# Designing a nanobody against lactoylglutathione lyase

The target is lactoylglutathione lyase: MLLRLEHANITVTDVDAAKRFLKIAFPEFKVRGSGTTENEEYTKRWEHFGTDERYLALEMLDPPGATDRKPYRDPGVNHIGFVVGDLPALRDRLMAAGYWAGDLREEGEGPARLRSYIFDDLGMEWEFVQYLTEDVEKMNVYEP

Our starting nanobody, numbered sequentially along its chain, is: EVQLVESGGGLVQAGGSLRLSCVASGIIIEKNIMAWYRQPPGNERDWVATIFREYTSYADSVKGRFTVSRDNAKNTLYLQMNSLEPEDTATYYCWDRLRDIWGQGTLVTVSS

Computed backbone of the complex, before any changes:
Amino acid sequence: MLLRLEHANITVTDVDAAKRFLKIAFPEFKVRGSGTTENEEYTKRWEHFGTDERYLALEMLDPPGATDRKPYRDPGVNHIGFVVGDLPALRDRLMAAGYWAGDLREEGEGPARLRSYIFDDLGMEWEFVQYLTEDVEKMNVYEP
Amino acid sequence: EVQLVESGGGLVQAGGSLRLSCVASGIIIEKNIMAWYRQPPGNERDWVATIFREYTSYADSVKGRFTVSRDNAKNTLYLQMNSLEPEDTATYYCWDRLRDIWGQGTLVTVSS
């Protein structure tokens, strides 16, 4: 019955590189399903990668499509955000694996949350948030 | 063939400085996540620093003392190491994370 975001479908240049990043961030992620389709222009490889309830629908084309979108300038997705239980630990795992991770930022009263942005190998930006309160009103305050 | 070749290691007194270089051939490193790791004698390889575009990050043990940078015209990654301590003694490696390609390493020995 509950409304939730089940998946996002994104085209990437390398599904395996995306999965490596996501698996380190979320050790519980697994392939839910996979396949290929093709037409006269390309072969598409797709994989649904995540948990039983929430996942990323990753796909790549051979030959690849255009990659000239400018994030935060051209229309489109700029980043995808996840709520996580232990952001410092997640950030430490990714940094130890050699990824760049943004500073761990405290926001809201108390503070109410921790936040970090991290890039994968393909230049995709991911956002991770840990709430430090269960009070929904405090979660929704953007001031210190 | 894709290669990463480190250089600039050597023997240095505590408190001294060294600059390591990692020259890439067969790939262009400008847009890649590149990293430095080090392996102290008898220990596992530990992450040191990462560079991606203009963004950098550092292990706590080296923050403020080490600086990673890149010269795109020379396709070369650098690690500037200042205020060296004996605990920094290790073989230093550069790494192209996406391609999982390591250099052969350059030894840094910091004497007290």
């Amino acid at each position: 019955m509950l409304l939730r975001l089940e998946h996002a479908n994104i085209t990437v240049t390398d599904v395996d590189a995306a999965k490596r990043f996501l698996k380190i961030a979320f050790p519980e992620f697994k392939v839910r399903g996979s396949g290929t389709t093709e037409n006269e222009e390309y072969t598409k490889r797709w994989e649904h990668f995540g948990t039983d309830e929430r996942y990323l629908a990753l796909e790549m084309l051979d030959p690849p499509g255009a990659t000239d979108r400018k994030p935060y300038r051209d229309p489109g997705v700029n980043h995808i955000g996840f709520v996580v239980g232990d952001l410092p630990a997640l950030r430490d795992r990714l940094m130890a694996a050699g990824y760049w991770a943004g500073d761990l930022r405290e926001e809201g009263e108390g503070p109410a949350r921790l936040r970090s942005y991290i890039f994968d190998d393909l230049g995709m930006e991911w956002e991770f948030v840990q709430y430090l309160t269960e009070d929904v009103e405090k979660m929704n305050v953007y001031e210190p | 063939e894709v290669q990463l070749v480190e250089s600039g290691g050597g023997l240095v007194q505590a408190g001294g400085s060294l600059r390591l270089s990692c020259v890439a051939s067969g790939i262009i490193i400008e847009k890649n996540i590149m990293a430095w790791y080090r392996q102290p004698p008898g220990n596992e390889r530990d992450w040191v620093a990462t560079i991606f575009r203009e963004y950098t990050s550092y292990a706590d043990s080296v923050k403020g003392r080490f600086t990673v940078s890149r010269d795109n015209a020379k396709n070369t990654l650098y690690l500037q190491m200042n205020s060296l301590e004996p605990e920094d003694t290790a073989t230093y490696y550069c790494w192209d994370r996406l391609r999982d390609i390591w250099g052969q390493g350059t030894l840094v020995t910091v004497s007290s």

Every structure and binding effect here is computed rather than measured.

1. We begin with isoleucine in place of the binder's Thr56, a CDR2 residue whose backbone hydrogen-bonds to target Trp100. Predicted binding is weaker, so the starting design remains the current lead. The model cannot place this mutant reliably, and a backbone bond does not explain why the side chain matters.

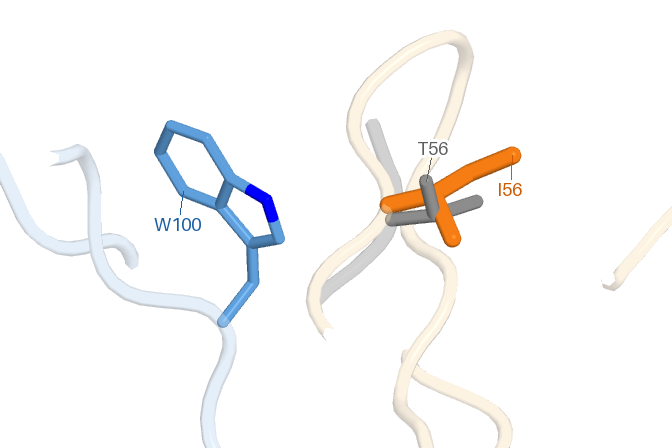
Isoleucine (orange) replaces the binder's Thr56 (gray) near target Trp100 (blue). Each close-up shows one of several predicted models, with close polar atoms joined by dashes; the text follows the consensus of the predictions, so the two can differ.

2. Now take phenylalanine in place of Tyr55, which rests against target Trp100 and Phe119, together with isoleucine in place of Thr56. By the model, this mutant is less likely to bind. It has no dependable pose, and since Ile56 alone is already a setback, we cannot blame the phenylalanine.

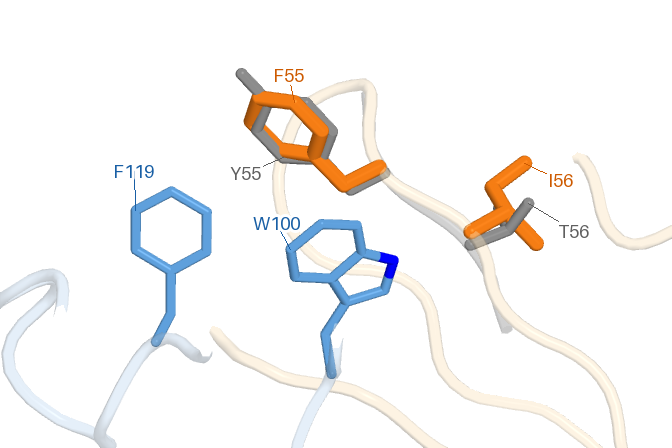
Phenylalanine and isoleucine replace Tyr55 and Thr56 beside target Trp100 and Phe119.

3. Next come tyrosine in place of Thr50, leucine in place of Phe52, serine in place of Tyr55 and isoleucine in place of Tyr58. Thr50 hydrogen-bonds to the target's Gly98 backbone and touches its Tyr99 and Trp100. Phe52 lies against target Phe119 and Gly123, while Tyr58 grazes target Met95. Predicted binding is much weaker, with no clear pose. Crowding at position 50 and lost aromatic packing are both plausible causes.

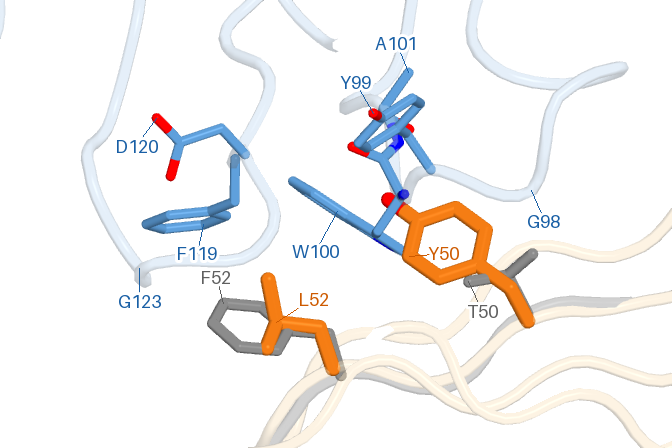
Tyrosine and leucine replace Thr50 and Phe52, overlaid on the current lead's pose near target Gly98, Trp100 and Phe119.

4. This mutant has isoleucine in place of both Thr50 and Phe52, alanine in place of Tyr55, and methionine in place of Leu98, a CDR3 residue touching target Asp121. The model finds it far less likely to bind. No reliable contacts emerge, but removing both rings that meet target Phe119 may be costly.

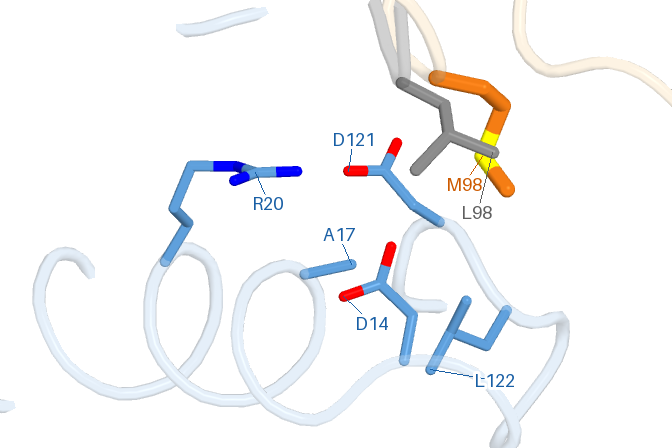
Methionine replaces Leu98, overlaid on the current lead's pose near target Arg20 and Asp121.

5. What about valine in place of Thr56, the backbone partner of target Trp100? Predicted binding weakens, and the pose is uncertain. Valine is nearly threonine's shape, with a methyl for the hydroxyl, so polarity here may help in this particular sequence.

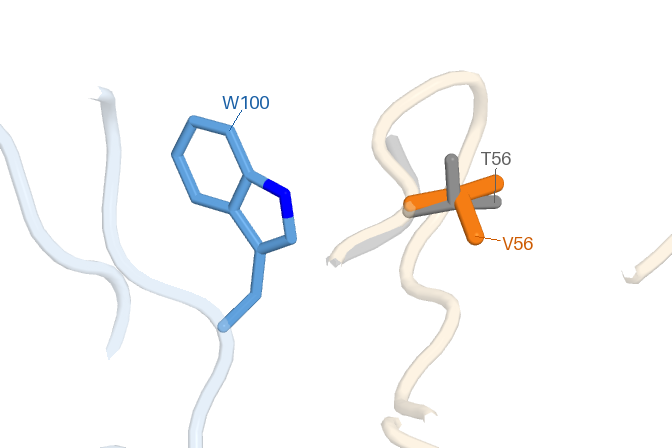
Valine replaces Thr56 next to target Trp100.

6. Here we have histidine in place of Thr50, isoleucine in place of both Thr56 and Ser57, and phenylalanine in place of Leu98. Ser57 only brushes target Met95, Tyr99, Trp100 and Ala101. Predicted binding is far weaker. Without a trustworthy pose, we can only suspect that the larger side chains fit poorly, perhaps where Thr50 meets the target's backbone.

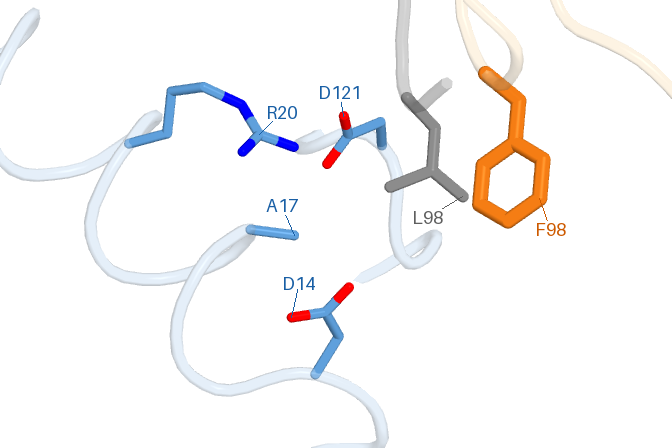
Phenylalanine replaces Leu98 near target Asp14, Ala17, Arg20 and Asp121.

7. Within CDR2, we try lysine in place of Arg53, serine in place of Tyr55, alanine in place of Ser57 and proline in place of Tyr58. Arg53 skims target Phe119 and Gly123, and of the four only Tyr55 packs firmly. Binding becomes much less likely, by the model, and no pose is convincing. The missing ring at 55 could be responsible, or proline could distort the backbone.

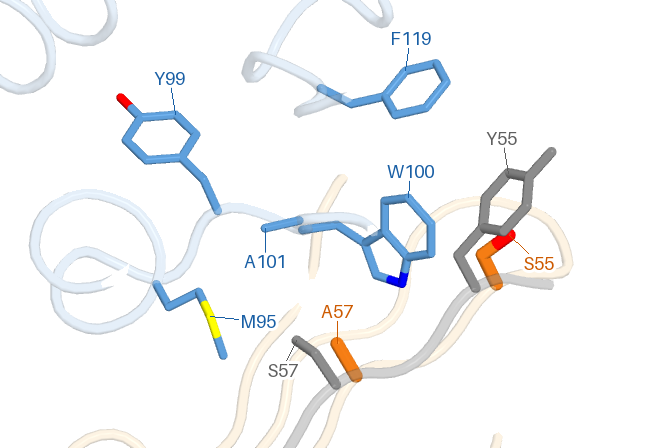
Serine and alanine replace Tyr55 and Ser57 near target Met95, Trp100 and Phe119.

8. In CDR3, consider threonine in place of Trp95, which makes only glancing contact with target Ala97 and Gly98. Predicted binding is much stronger, and this becomes the current lead. Thr95 has no lasting target contact, but the nanobody shifts. Its Arg97 gains a hydrogen bond to the target's Ala96 backbone, and its Leu98 settles against target Gly98 and Tyr99. In the framework, Tyr37 loses its bonds to the backbone of target Ala96 and Gly98, and Trp47 leaves that alanine. The benefit seems indirect, perhaps from reseating CDR3.

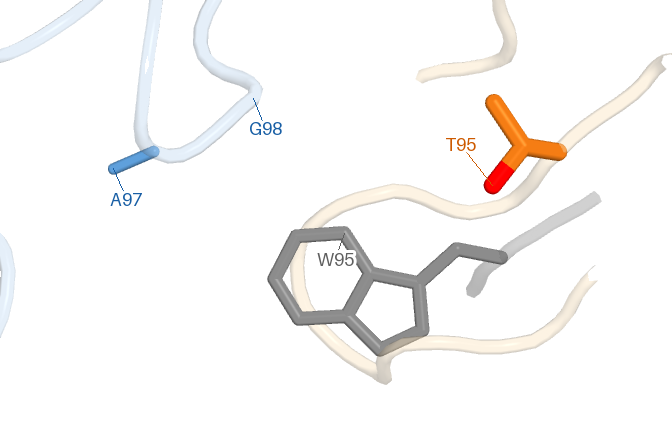
Threonine replaces Trp95 beside target Ala97 and Gly98.

9. With Thr95 carried forward, we put glutamate in place of Ile33, a CDR1 residue now touching target Tyr99 and Asp121. The result is far weaker predicted binding and an unresolved pose. The likely reason is that a negative charge replaces a hydrophobic contact beside an aspartate.

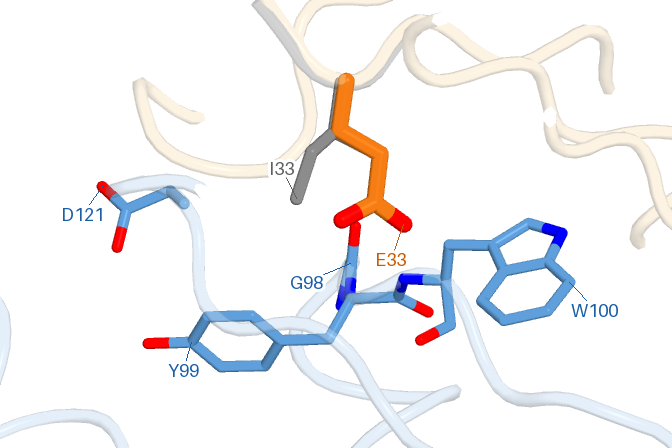
Glutamate replaces Ile33, overlaid on the current lead's pose near target Tyr99 and Asp121.

10. The next pair is valine in place of Ser57, now resting on target Trp100, and proline in place of Arg97, which bonds to the target's Ala96 backbone and touches its Gly98. This mutant is much less likely to bind, by the model. Its contacts are uncertain. Proline cannot donate a hydrogen bond and may bend CDR3, although valine could contribute too.

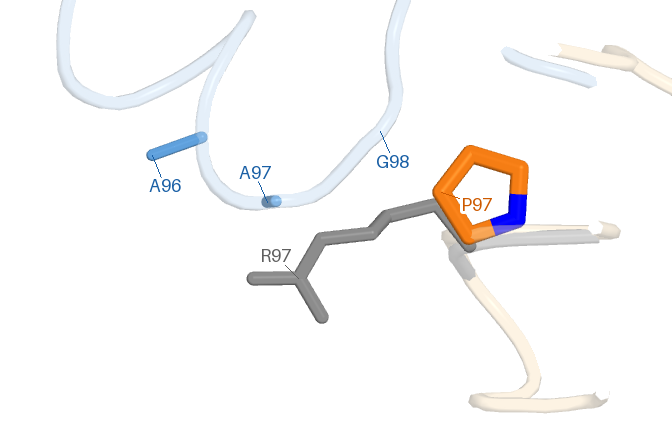
Proline replaces Arg97, overlaid on the current lead's pose near target Ala96, Ala97 and Gly98.

11. Now we combine tyrosine in place of Asn32, which has no stable target contact, with isoleucine in place of Thr56, still bonded through its backbone to target Trp100. Predicted binding is stronger, and both replacements enter the current lead. Tyr32 makes no steady contact and Ile56 merely grazes Trp100, so the contacts do not explain the gain. Either Tyr32 outweighs a cost of Ile56, or isoleucine behaves differently in this background.

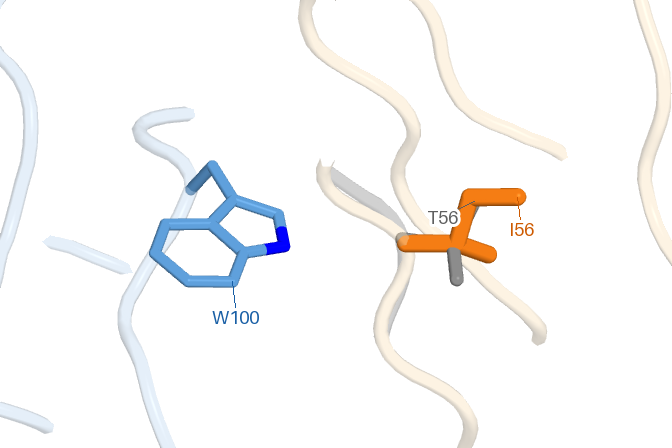
Isoleucine replaces Thr56 alongside target Trp100.

12. Suppose we put tryptophan in place of Thr95, which has no regular partner on the target. Predicted binding is essentially unchanged, so the current lead keeps threonine. Trp95 brushes target Ala97 and Gly98, and the pose shifts. Binder Tyr37 and Trp47 recover their earlier contacts, while Ile33 leaves target Tyr99 and Asp121, and Ser57 stops packing against target Trp100. In this sequence, the gains and losses apparently cancel.

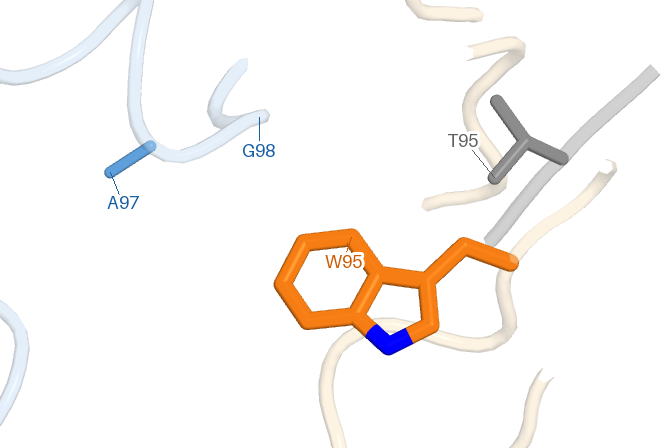
Tryptophan replaces Thr95 beside target Ala97 and Gly98.

13. This mutant carries glycine in place of Tyr55, leucine in place of Ile56, tyrosine in place of Arg97 and asparagine in place of Arg99. The first two meet target Trp100, Arg97 bonds to target Ala96, and Arg99 forms a salt bridge with target Asp121. The model rates binding far less likely and offers no firm pose. Losing an aromatic contact and two positive charges may explain it, but we cannot separate the effects.

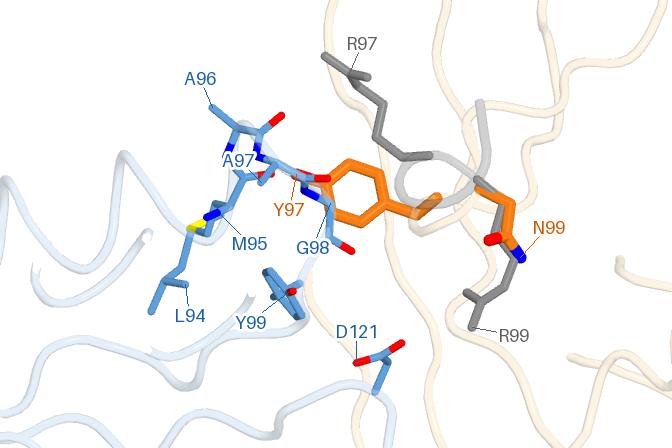
Tyrosine and asparagine replace Arg97 and Arg99, overlaid on the current lead's pose near target Ala96, Gly98 and Asp121.

14. We turn to threonine in place of both Ile28, which lacks a steady target contact, and Ile56, which lightly touches target Trp100. Predicted binding comes out weaker. Thr28 makes no lasting contact, while Thr56 regains the backbone hydrogen bond to Trp100. The contacts leave the loss unexplained, and show that an added hydrogen bond need not mean a better design.

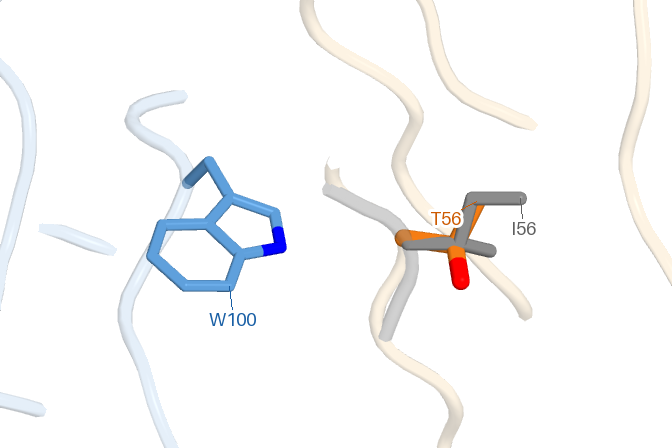
Threonine replaces Ile56 near target Trp100.

15. Take leucine in place of Ile29, phenylalanine in place of Tyr55, glycine in place of Ser57 and tryptophan in place of Thr95. Ile29 and Thr95 have no stable target contacts, Tyr55 lies against target Trp100 and Phe119, and Ser57 touches and hydrogen-bonds to that tryptophan. Predicted binding strengthens, making this the current lead. Phe55 keeps both aromatic contacts, Gly57 and Trp95 only skim the target, and Leu29 has no steady partner. As the pose shifts, binder Tyr37 bonds to the backbone of target Ala96, Ala97 and Gly98. Meanwhile Ile33 leaves target Asp121, Arg97 loses its bond to target Ala96, and Leu98 leaves target Gly98. The Tyr37 bonds may outweigh these losses, though no single replacement can take the credit.

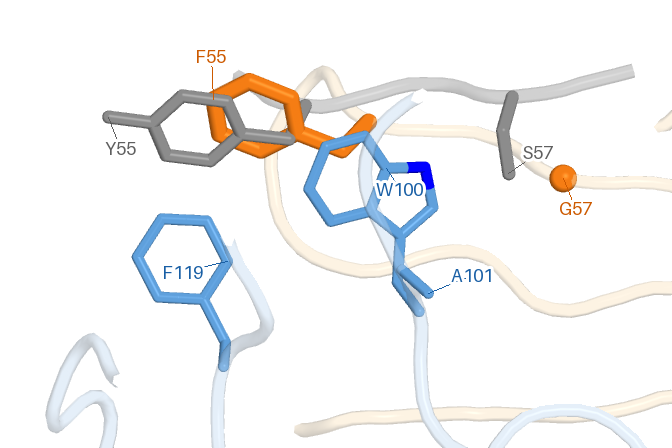
Phenylalanine and glycine replace Tyr55 and Ser57 near target Trp100, Ala101 and Phe119.

That last mutant is the best overall, with a confidently modelled interface and much stronger predicted binding than the start. It carries Leu29, Tyr32, Phe55, Ile56 and Gly57, with the original Trp95 restored: EVQLVESGGGLVQAGGSLRLSCVASGIILEKYIMAWYRQPPGNERDWVATIFREFIGYADSVKGRFTVSRDNAKNTLYLQMNSLEPEDTATYYCWDRLRDIWGQGTLVTVSS

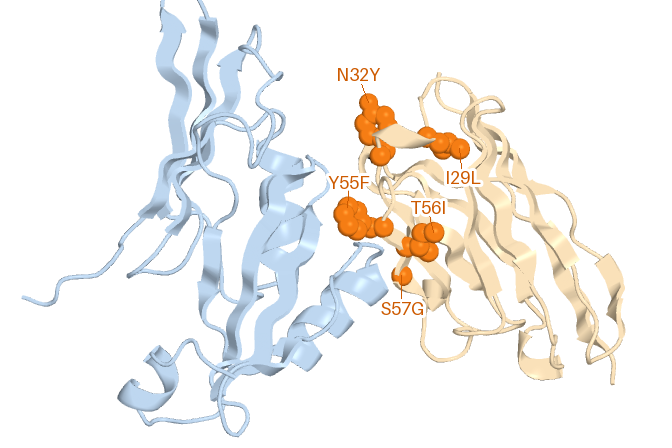
The final complex shows the target in pale blue and the binder in pale orange, with side chains that differ from the start as orange spheres.

So what does this target want? The predictions favor hydrogen-bond partners for its backbone from Met95 to Gly98, supplied by the binder's Tyr37, Trp47 and small, polar Thr50. They favor aromatic rings at binder positions 52 and 55, against target Phe119, Gly123 and Trp100, and the hydroxyl at 55 appears dispensable. In CDR3, they favor Arg97, which hydrogen-bonds to target Tyr99 and forms a salt bridge with target Asp121 despite the like charge of target Arg20 nearby. The binder's Leu98 adds packing against that aspartate.

The predictions argue against a negative charge at binder position 33. They also disfavor enlarging Thr50, removing the CDR2 rings or replacing the CDR3 arginines, though that evidence comes only from combined replacements. At binder positions 56 and 95, the preferred side chain appears to depend on the rest of the sequence, so both are worth retesting whenever the current lead changes.